# Minibinder designs against pea agd2

The target is the ADP-ribosylation factor GTPase-activating protein agd2 from Pisum sativum.

Target sequence: MNLSTNLFRLDLSSPEAFGGGYDGPVSVSVGGPIISKFITALRELATFKELLRSRVECVLIDWLSEFINIDMQNAKESRRRFDKSMQLYDQSREKFVSLKKNTPEDIVAELEEGLQNSKSSFEKSHFNLVHSLMNIEVKKKYEFLESISAIMDAHLRYFKLGYDLLSQMEPYIH

Starting binder sequence: DDDDDDDDDSYDERSEVLTAIIEALAKLFFIGPSPEEALEILEELLSTVEEFAEETGSDLSKLITLLKKLIEFFEEFGN

In silico complex, binder last:
Amino acid sequence: MNLSTNLFRLDLSSPEAFGGGYDGPVSVSVGGPIISKFITALRELATFKELLRSRVECVLIDWLSEFINIDMQNAKESRRRFDKSMQLYDQSREKFVSLKKNTPEDIVAELEEGLQNSKSSFEKSHFNLVHSLMNIEVKKKYEFLESISAIMDAHLRYFKLGYDLLSQMEPYIH
Amino acid sequence: DDDDDDDDDSYDERSEVLTAIIEALAKLFFIGPSPEEALEILEELLSTVEEFAEETGSDLSKLITLLKKLIEFFEEFGN
């Protein structure tokens, strides 16, 4: 088990971990200024680690939430509208094909108009469904790559902050 | 001696879970698996995330909820 990881898991950034309740200038221990600098640095490192954790979580949650709650819902609605319009178009076709030879011309014209209207709605809903599926395929692949880049950038920033902090402590580290 | 790497710190375990998440999502969106294959990928990922959350006490409830919704979507549209 790595001691530095255990220290970060114990949340050394908490005032309770260092007994801070005692007032008074006389509570400074032997080596106080140097020990105090190490304690402050460990607290800052814990802060950087929490910032990294929080940033990675936000990137993943934001990406998945948009995909599920917006993009997938739009595709589901487009699918439902397509299925309904296909059902109505099929029904109109069945009515028209089943017309009897002696059906009055004004009724034939009415059903023919209904058939054309349902066909147009079906074709429109089909295009909308294809468009929503293509949007998911292209857009979400691109947005996933952006999310990976953001996660890598968060790691880069974390290591830079840690390196800069520890570099200031280097004269005290043999 | 255990068969697993229990002497790892929790930071290493978190990196492994992050890697598993990225690999599963990459498979899902770049390889284009069948709906059945996508469900297998997502169910394995969910199991890994739930196991990590339980072992470490991490609060990953938002991620777990989203993964469950994603599984439900592929169950509904994977027919």

All structures are modeled, and every statement about binding is a prediction from those models, not a measurement.

## Design 1: E36R

Upon the E36R replacement, the complex is predicted to form about as readily as with the starting binder, which remains the current lead. Neither side chain at this helix 3 position holds a contact with the target, which probably explains why reversing the charge matters little.

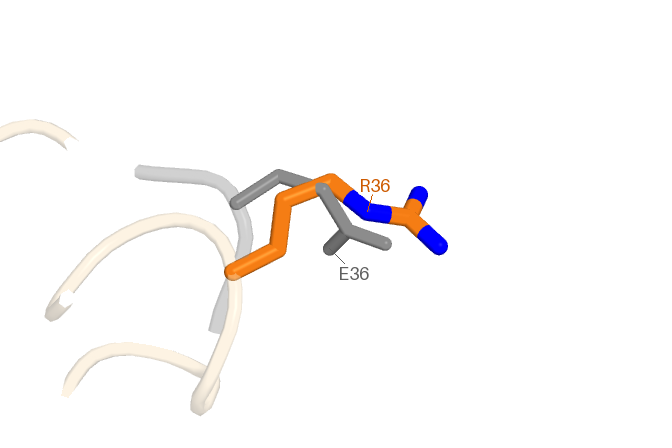
E36R, with the old side chain gray and the new one orange; target residues, blue in close-ups, are too distant to appear. Dashes in these pictures mark polar contacts in a single prediction; a bond that most other predictions lack is treated as absent in the text.

## Design 2: I22M, F73P, F74L

Consider I22M, F73P and F74L, which together worsen predicted binding. In the current lead, I22 rests on target I148, F73 lies against target M72 and K76, and F74 grazes M72. The variant cannot be placed reliably, so its contacts are unknown. Proline may disrupt helix 4, but its effect is not isolated.

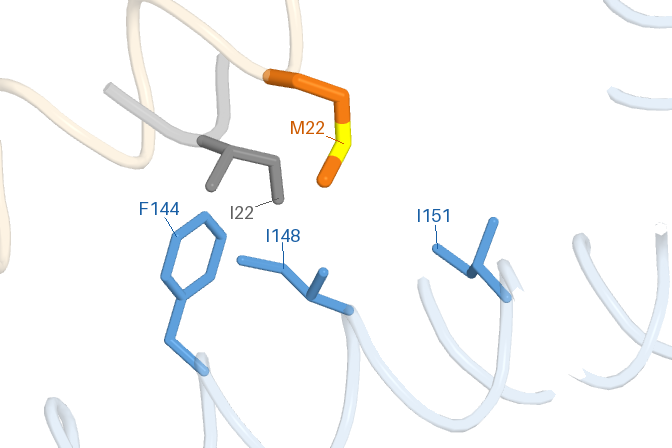
I22M beside target F144, I148 and I151.

## Design 3: I22T

For the I22T variant, predicted affinity rises, and it becomes the current lead. The smaller threonine in helix 2 trades packing against target I148 for light contact with target L60, F144, I148 and I151. The binder shifts: its Y11 gains a hydrogen bond to the target K49 backbone and leans on target R53, while its E76 loses a salt bridge to target K76. Less bulk may let the helix settle differently.

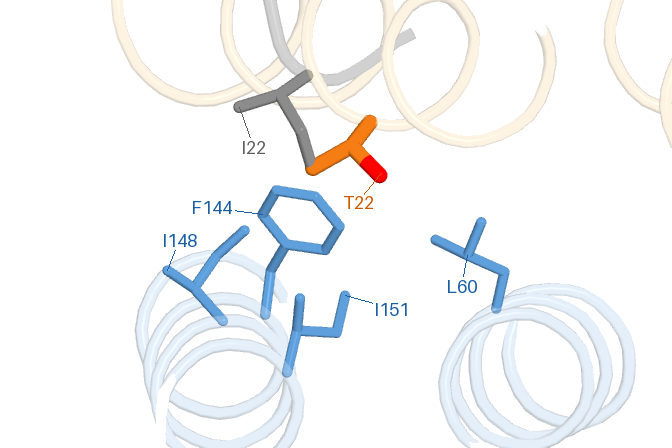
I22T beside target L60, F144, I148 and I151.

## Design 4: L66Q

The L66Q variant is predicted to bind far worse than the current lead. L66, in helix 4, nestles among target I61, L64 and I68. Glutamine keeps only I68 of these and hydrogen-bonds to target S65. That bond apparently cannot repay the cost of placing a polar amide on a hydrophobic patch.

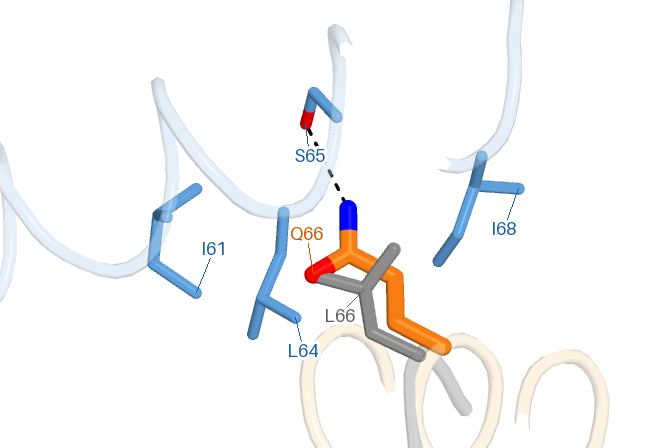
L66Q beside target I61, L64, S65 and I68.

## Design 5: Y11L, S15D, L66Q

Upon replacement with Y11L, S15D and L66Q, the modeled complex forms far less readily. Binder L11 keeps contact with target R53 but leaves K49, and D15 adds salt bridges to both. Q66 again gives up target I61 and L64. Since L66Q alone causes a large predicted drop, it is the likely culprit, and the new ion pairs do not rescue it.

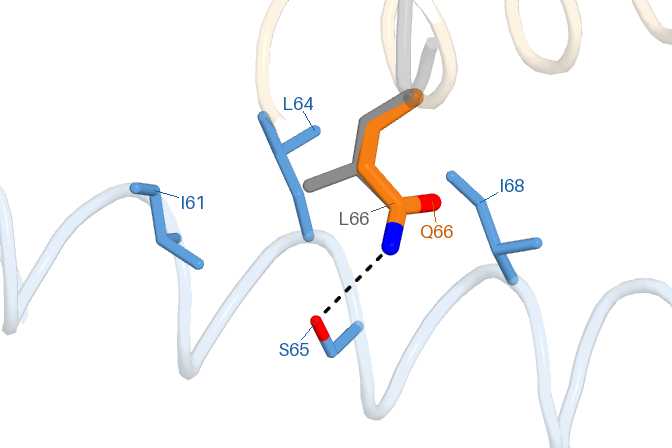
L66Q with target I61, L64, S65 and I68 drawn.

## Design 6: D1G, R14Y, L70V

Consider D1G, R14Y and L70V, which jointly weaken predicted binding. Position 1 has no lasting target contact. In helix 2, Y14 trades arginine's salt bridge with target E57 for hydrogen bonds to target R53 and E57. In helix 4, the shorter V70 meets target I68 instead of F67. Losing that aromatic neighbor may matter, though the replacements cannot be separated here.

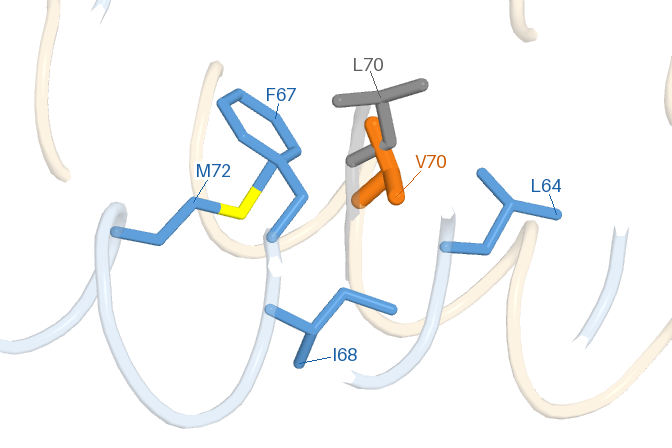
L70V beside target L64, F67, I68 and M72.

## Design 7: D8A

For the D8A variant, predicted affinity stays about level, and the current lead is unchanged. Neither residue at this helix 1 position engages the target. Binder Y11 loses its hydrogen bond to target K49 and its contact with target R53, suggesting that these are dispensable.

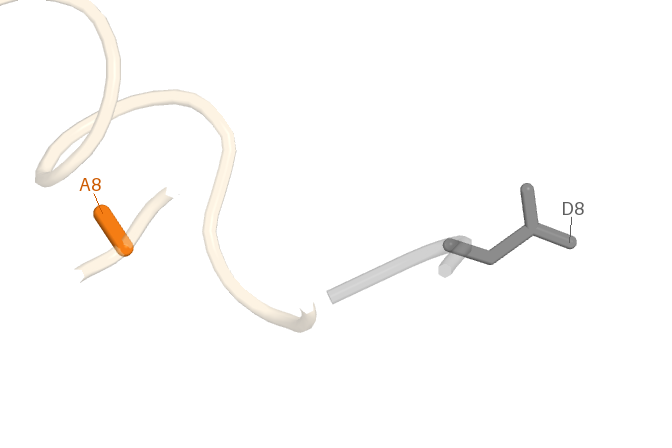
D8A, with the old binder overlaid on the new pose and no target residue near enough to draw.

## Design 8: D5E

In the model, D5E looks like neither a better nor a worse binder, so the current lead stays. The replacement lengthens a helix 1 side chain, keeps its charge and still makes no lasting target contact.

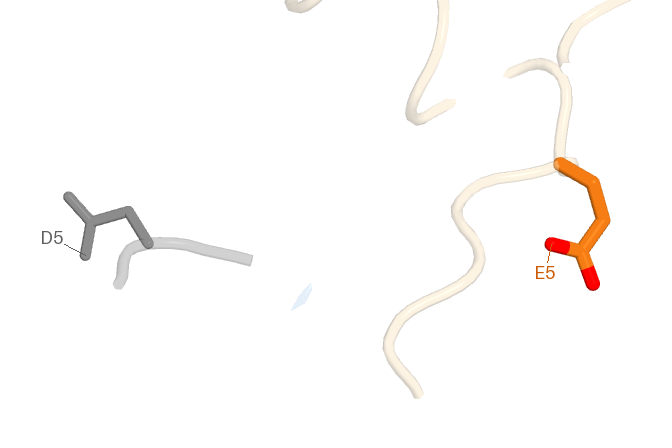
D5E, with the old binder overlaid on the new pose and no target residue in range.

## Design 9: Y11D, T22I, T65S

Upon replacement with Y11D, T22I and T65S, the complex is predicted to form less readily. In the binder's loop, D11 swaps tyrosine's packing on target K49 and R53 for a salt bridge to K49. I22 only brushes target F144 and I148, position 65 stays out of contact, and binder L18 loses target E57 and L60. Undoing I22T plausibly contributes.

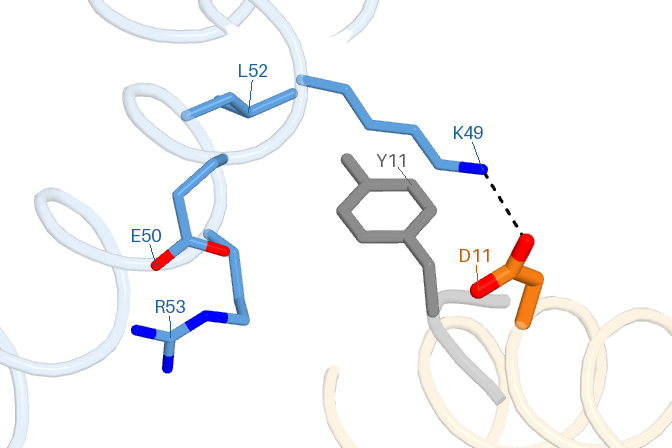
Y11D beside target K49, E50, L52 and R53.

## Design 10: T22I, K69L, F77Q

Consider T22I, K69L and F77Q, a combination expected to worsen binding. I22 returns to target I148 and the binder shifts, while L69 rests on target I68 as the lysine does. In helix 4, F77 covers target A75, K76, R79 and L133, whereas Q77 holds none of them. Both the restored isoleucine and the missing ring could be responsible.

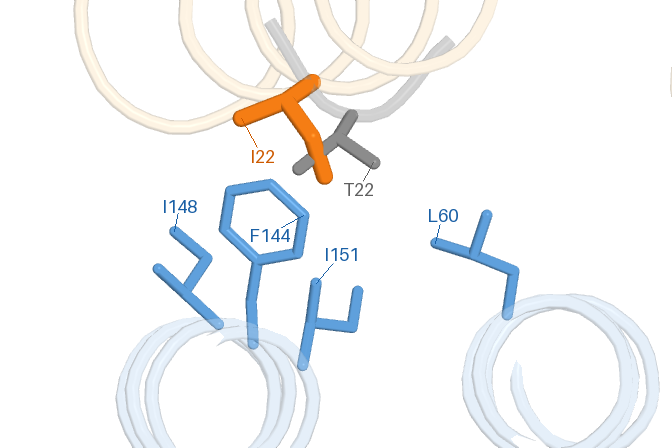
T22I beside target L60, F144, I148 and I151.

## Design 11: D7E, D8A, F30V

For the D7E, D8A and F30V variant, predicted affinity rises, and all three carry forward in the current lead. Positions 7 and 8 have no lasting target contact. In helix 2, V30 keeps target K141 and L145 but releases F144, and binder F73 gains target F67. A smaller residue 30 may improve the fit, but no design tests F30V alone.

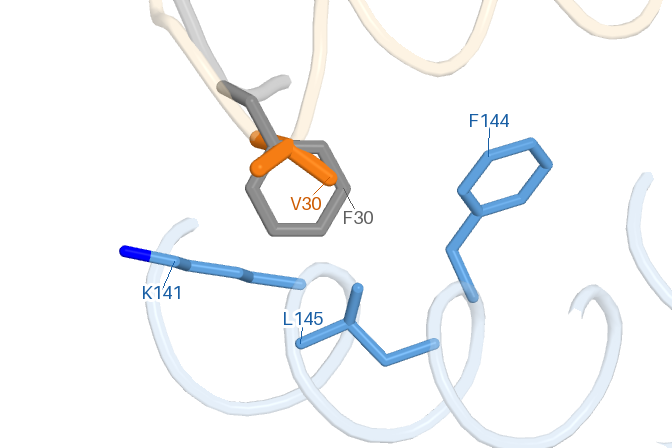
F30V beside target K141, F144 and L145.

## Design 12: R14Y, L39V, K62R

The R14Y, L39V and K62R variant looks like a far worse binder in the model. Y14 drops the salt bridge to target E57 and lies against target H155. Position 39 stays out of contact, and R62 keeps lysine's contact with target I61. The binder shifts, and its L18 loses target V56, E57 and L60. That lost packing may explain the drop, though which replacement causes it is unclear.

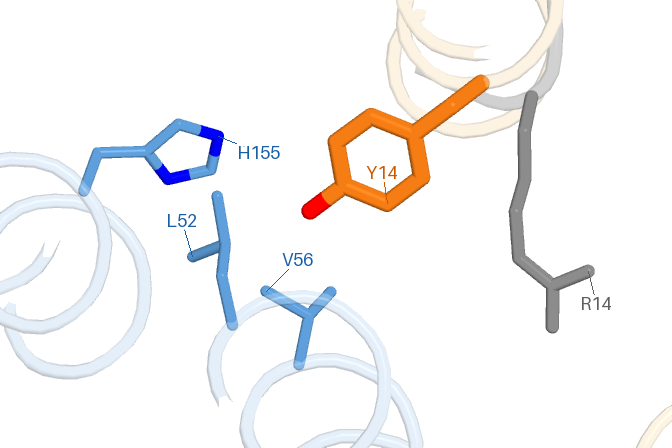
R14Y with target L52, V56 and H155, the old binder overlaid on the new pose.

## Design 13: L18R

Upon the L18R replacement, the complex is predicted to form far less readily. L18, in helix 2, sits against target V56, E57 and L60, and arginine retains only V56. Binder L25 also loses target L64. A long, charged side chain seems poorly suited to this mostly nonpolar site, even with E57 nearby.

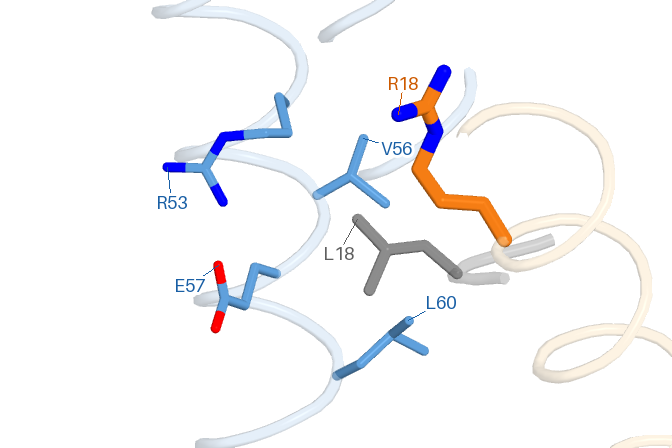
L18R beside target R53, V56, E57 and L60.

## Design 14: I21M, F29Y, E76W

Consider I21M, F29Y and E76W, which together lower predicted affinity. M21 extends from target L60 to V56 and E57, while Y29 leaves target W63 and F67 for K141 and F144. W76 lies on target K76 and R79, without E76's backbone hydrogen bond to R79. The binder shifts, and its L18 and L25 lose target L60 and L64 respectively. The new contacts apparently do not offset the lost hydrophobic packing.

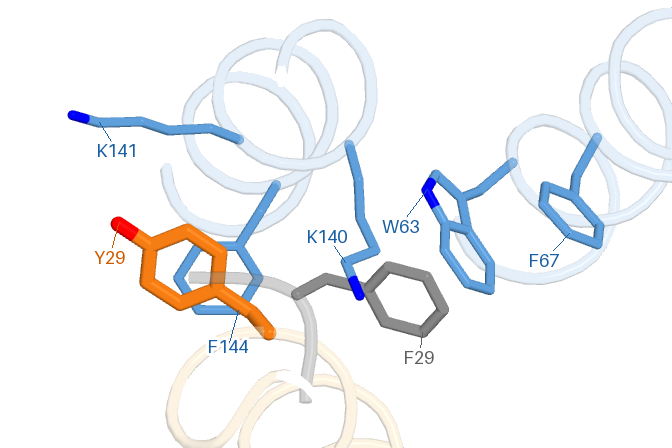
F29Y beside target W63, F67, K140, K141 and F144.

## Design 15: D12E, V30L, L66Q

For the D12E, V30L and L66Q variant, predicted affinity falls sharply. E12 loses a faint contact with target K49, and the larger L30 regains target F144. Q66 hydrogen-bonds to target S65 and keeps L64 and I68, but loses I61. As before, the glutamine is the likeliest cause.

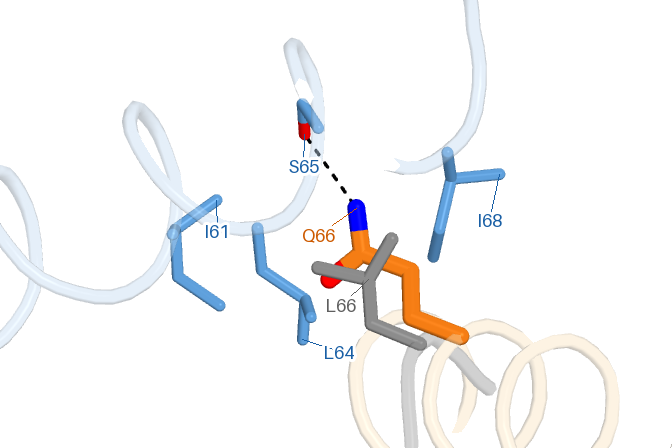
L66Q among target I61, L64, S65 and I68.

## Design 16: D12E, S47H, F77M

The D12E, S47H and F77M variant is predicted to be a worse binder than the current lead. E12 forms a salt bridge with target K49, and position 47 remains out of contact. M77 keeps target L133 but loses A75, K76 and R79. Alongside design 10, this hints that a broad ring suits position 77, although neither design isolates it.

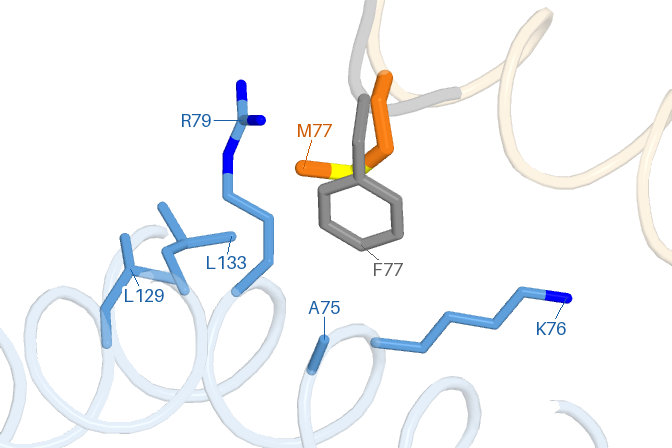
F77M beside target A75, K76, R79, L129 and L133.

## Design 17: R14Y

Upon R14Y alone, the modeled complex forms about as readily, and the current lead stands. Tyrosine gives up the salt bridge to target E57 but hydrogen-bonds to target R53 and E57 and rests against R53, seemingly an even trade. R14Y by itself is therefore unlikely to explain designs 6 and 12.

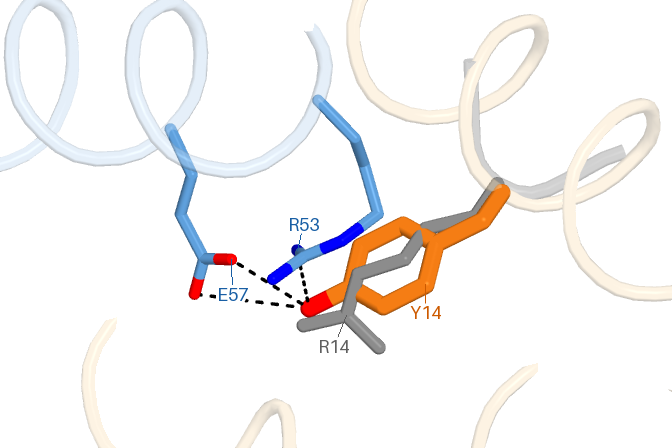
R14Y beside target R53 and E57.

## The final binder

The best overall is design 11, carrying D7E, D8A, I22T and F30V. It is predicted to bind far better than the starting binder, with a confidently modeled interface.

Final sequence: DDDDDDEADSYDERSEVLTAITEALAKLFVIGPSPEEALEILEELLSTVEEFAEETGSDLSKLITLLKKLIEFFEEFGN

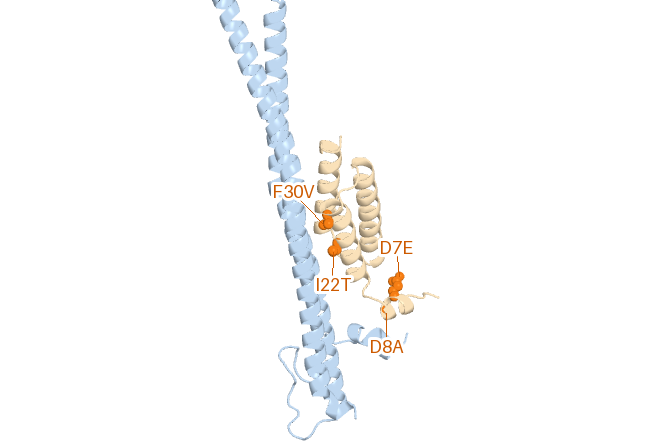
The final complex, with the target pale blue, the binder pale orange and side chains that differ from the start as orange spheres.

## What the target wants

The predictions favor hydrophobic side chains from binder helices 2 and 4 laid against the target's helices. The clearest cases are binder L18, on target V56, E57 and L60, and binder L66, on target I61, L64 and I68. Binder I21, L25, L63 and L70 extend this surface. Binder F29 and F73 meet the target's W63, F67 and M72 patch, and F77 covers target A75, K76, R79 and L133. The case for keeping these rings rests on combined replacements.

The models prefer threonine to isoleucine at binder position 22 and, less certainly, a compact valine at 30. Position 14 accepts arginine or tyrosine, and the replacements at 5, 8 and 36, away from the target, matter little. Above all, the predictions argue against charged or polar residues at 18 and 66, and against trading nonpolar packing for extra hydrogen bonds or salt bridges.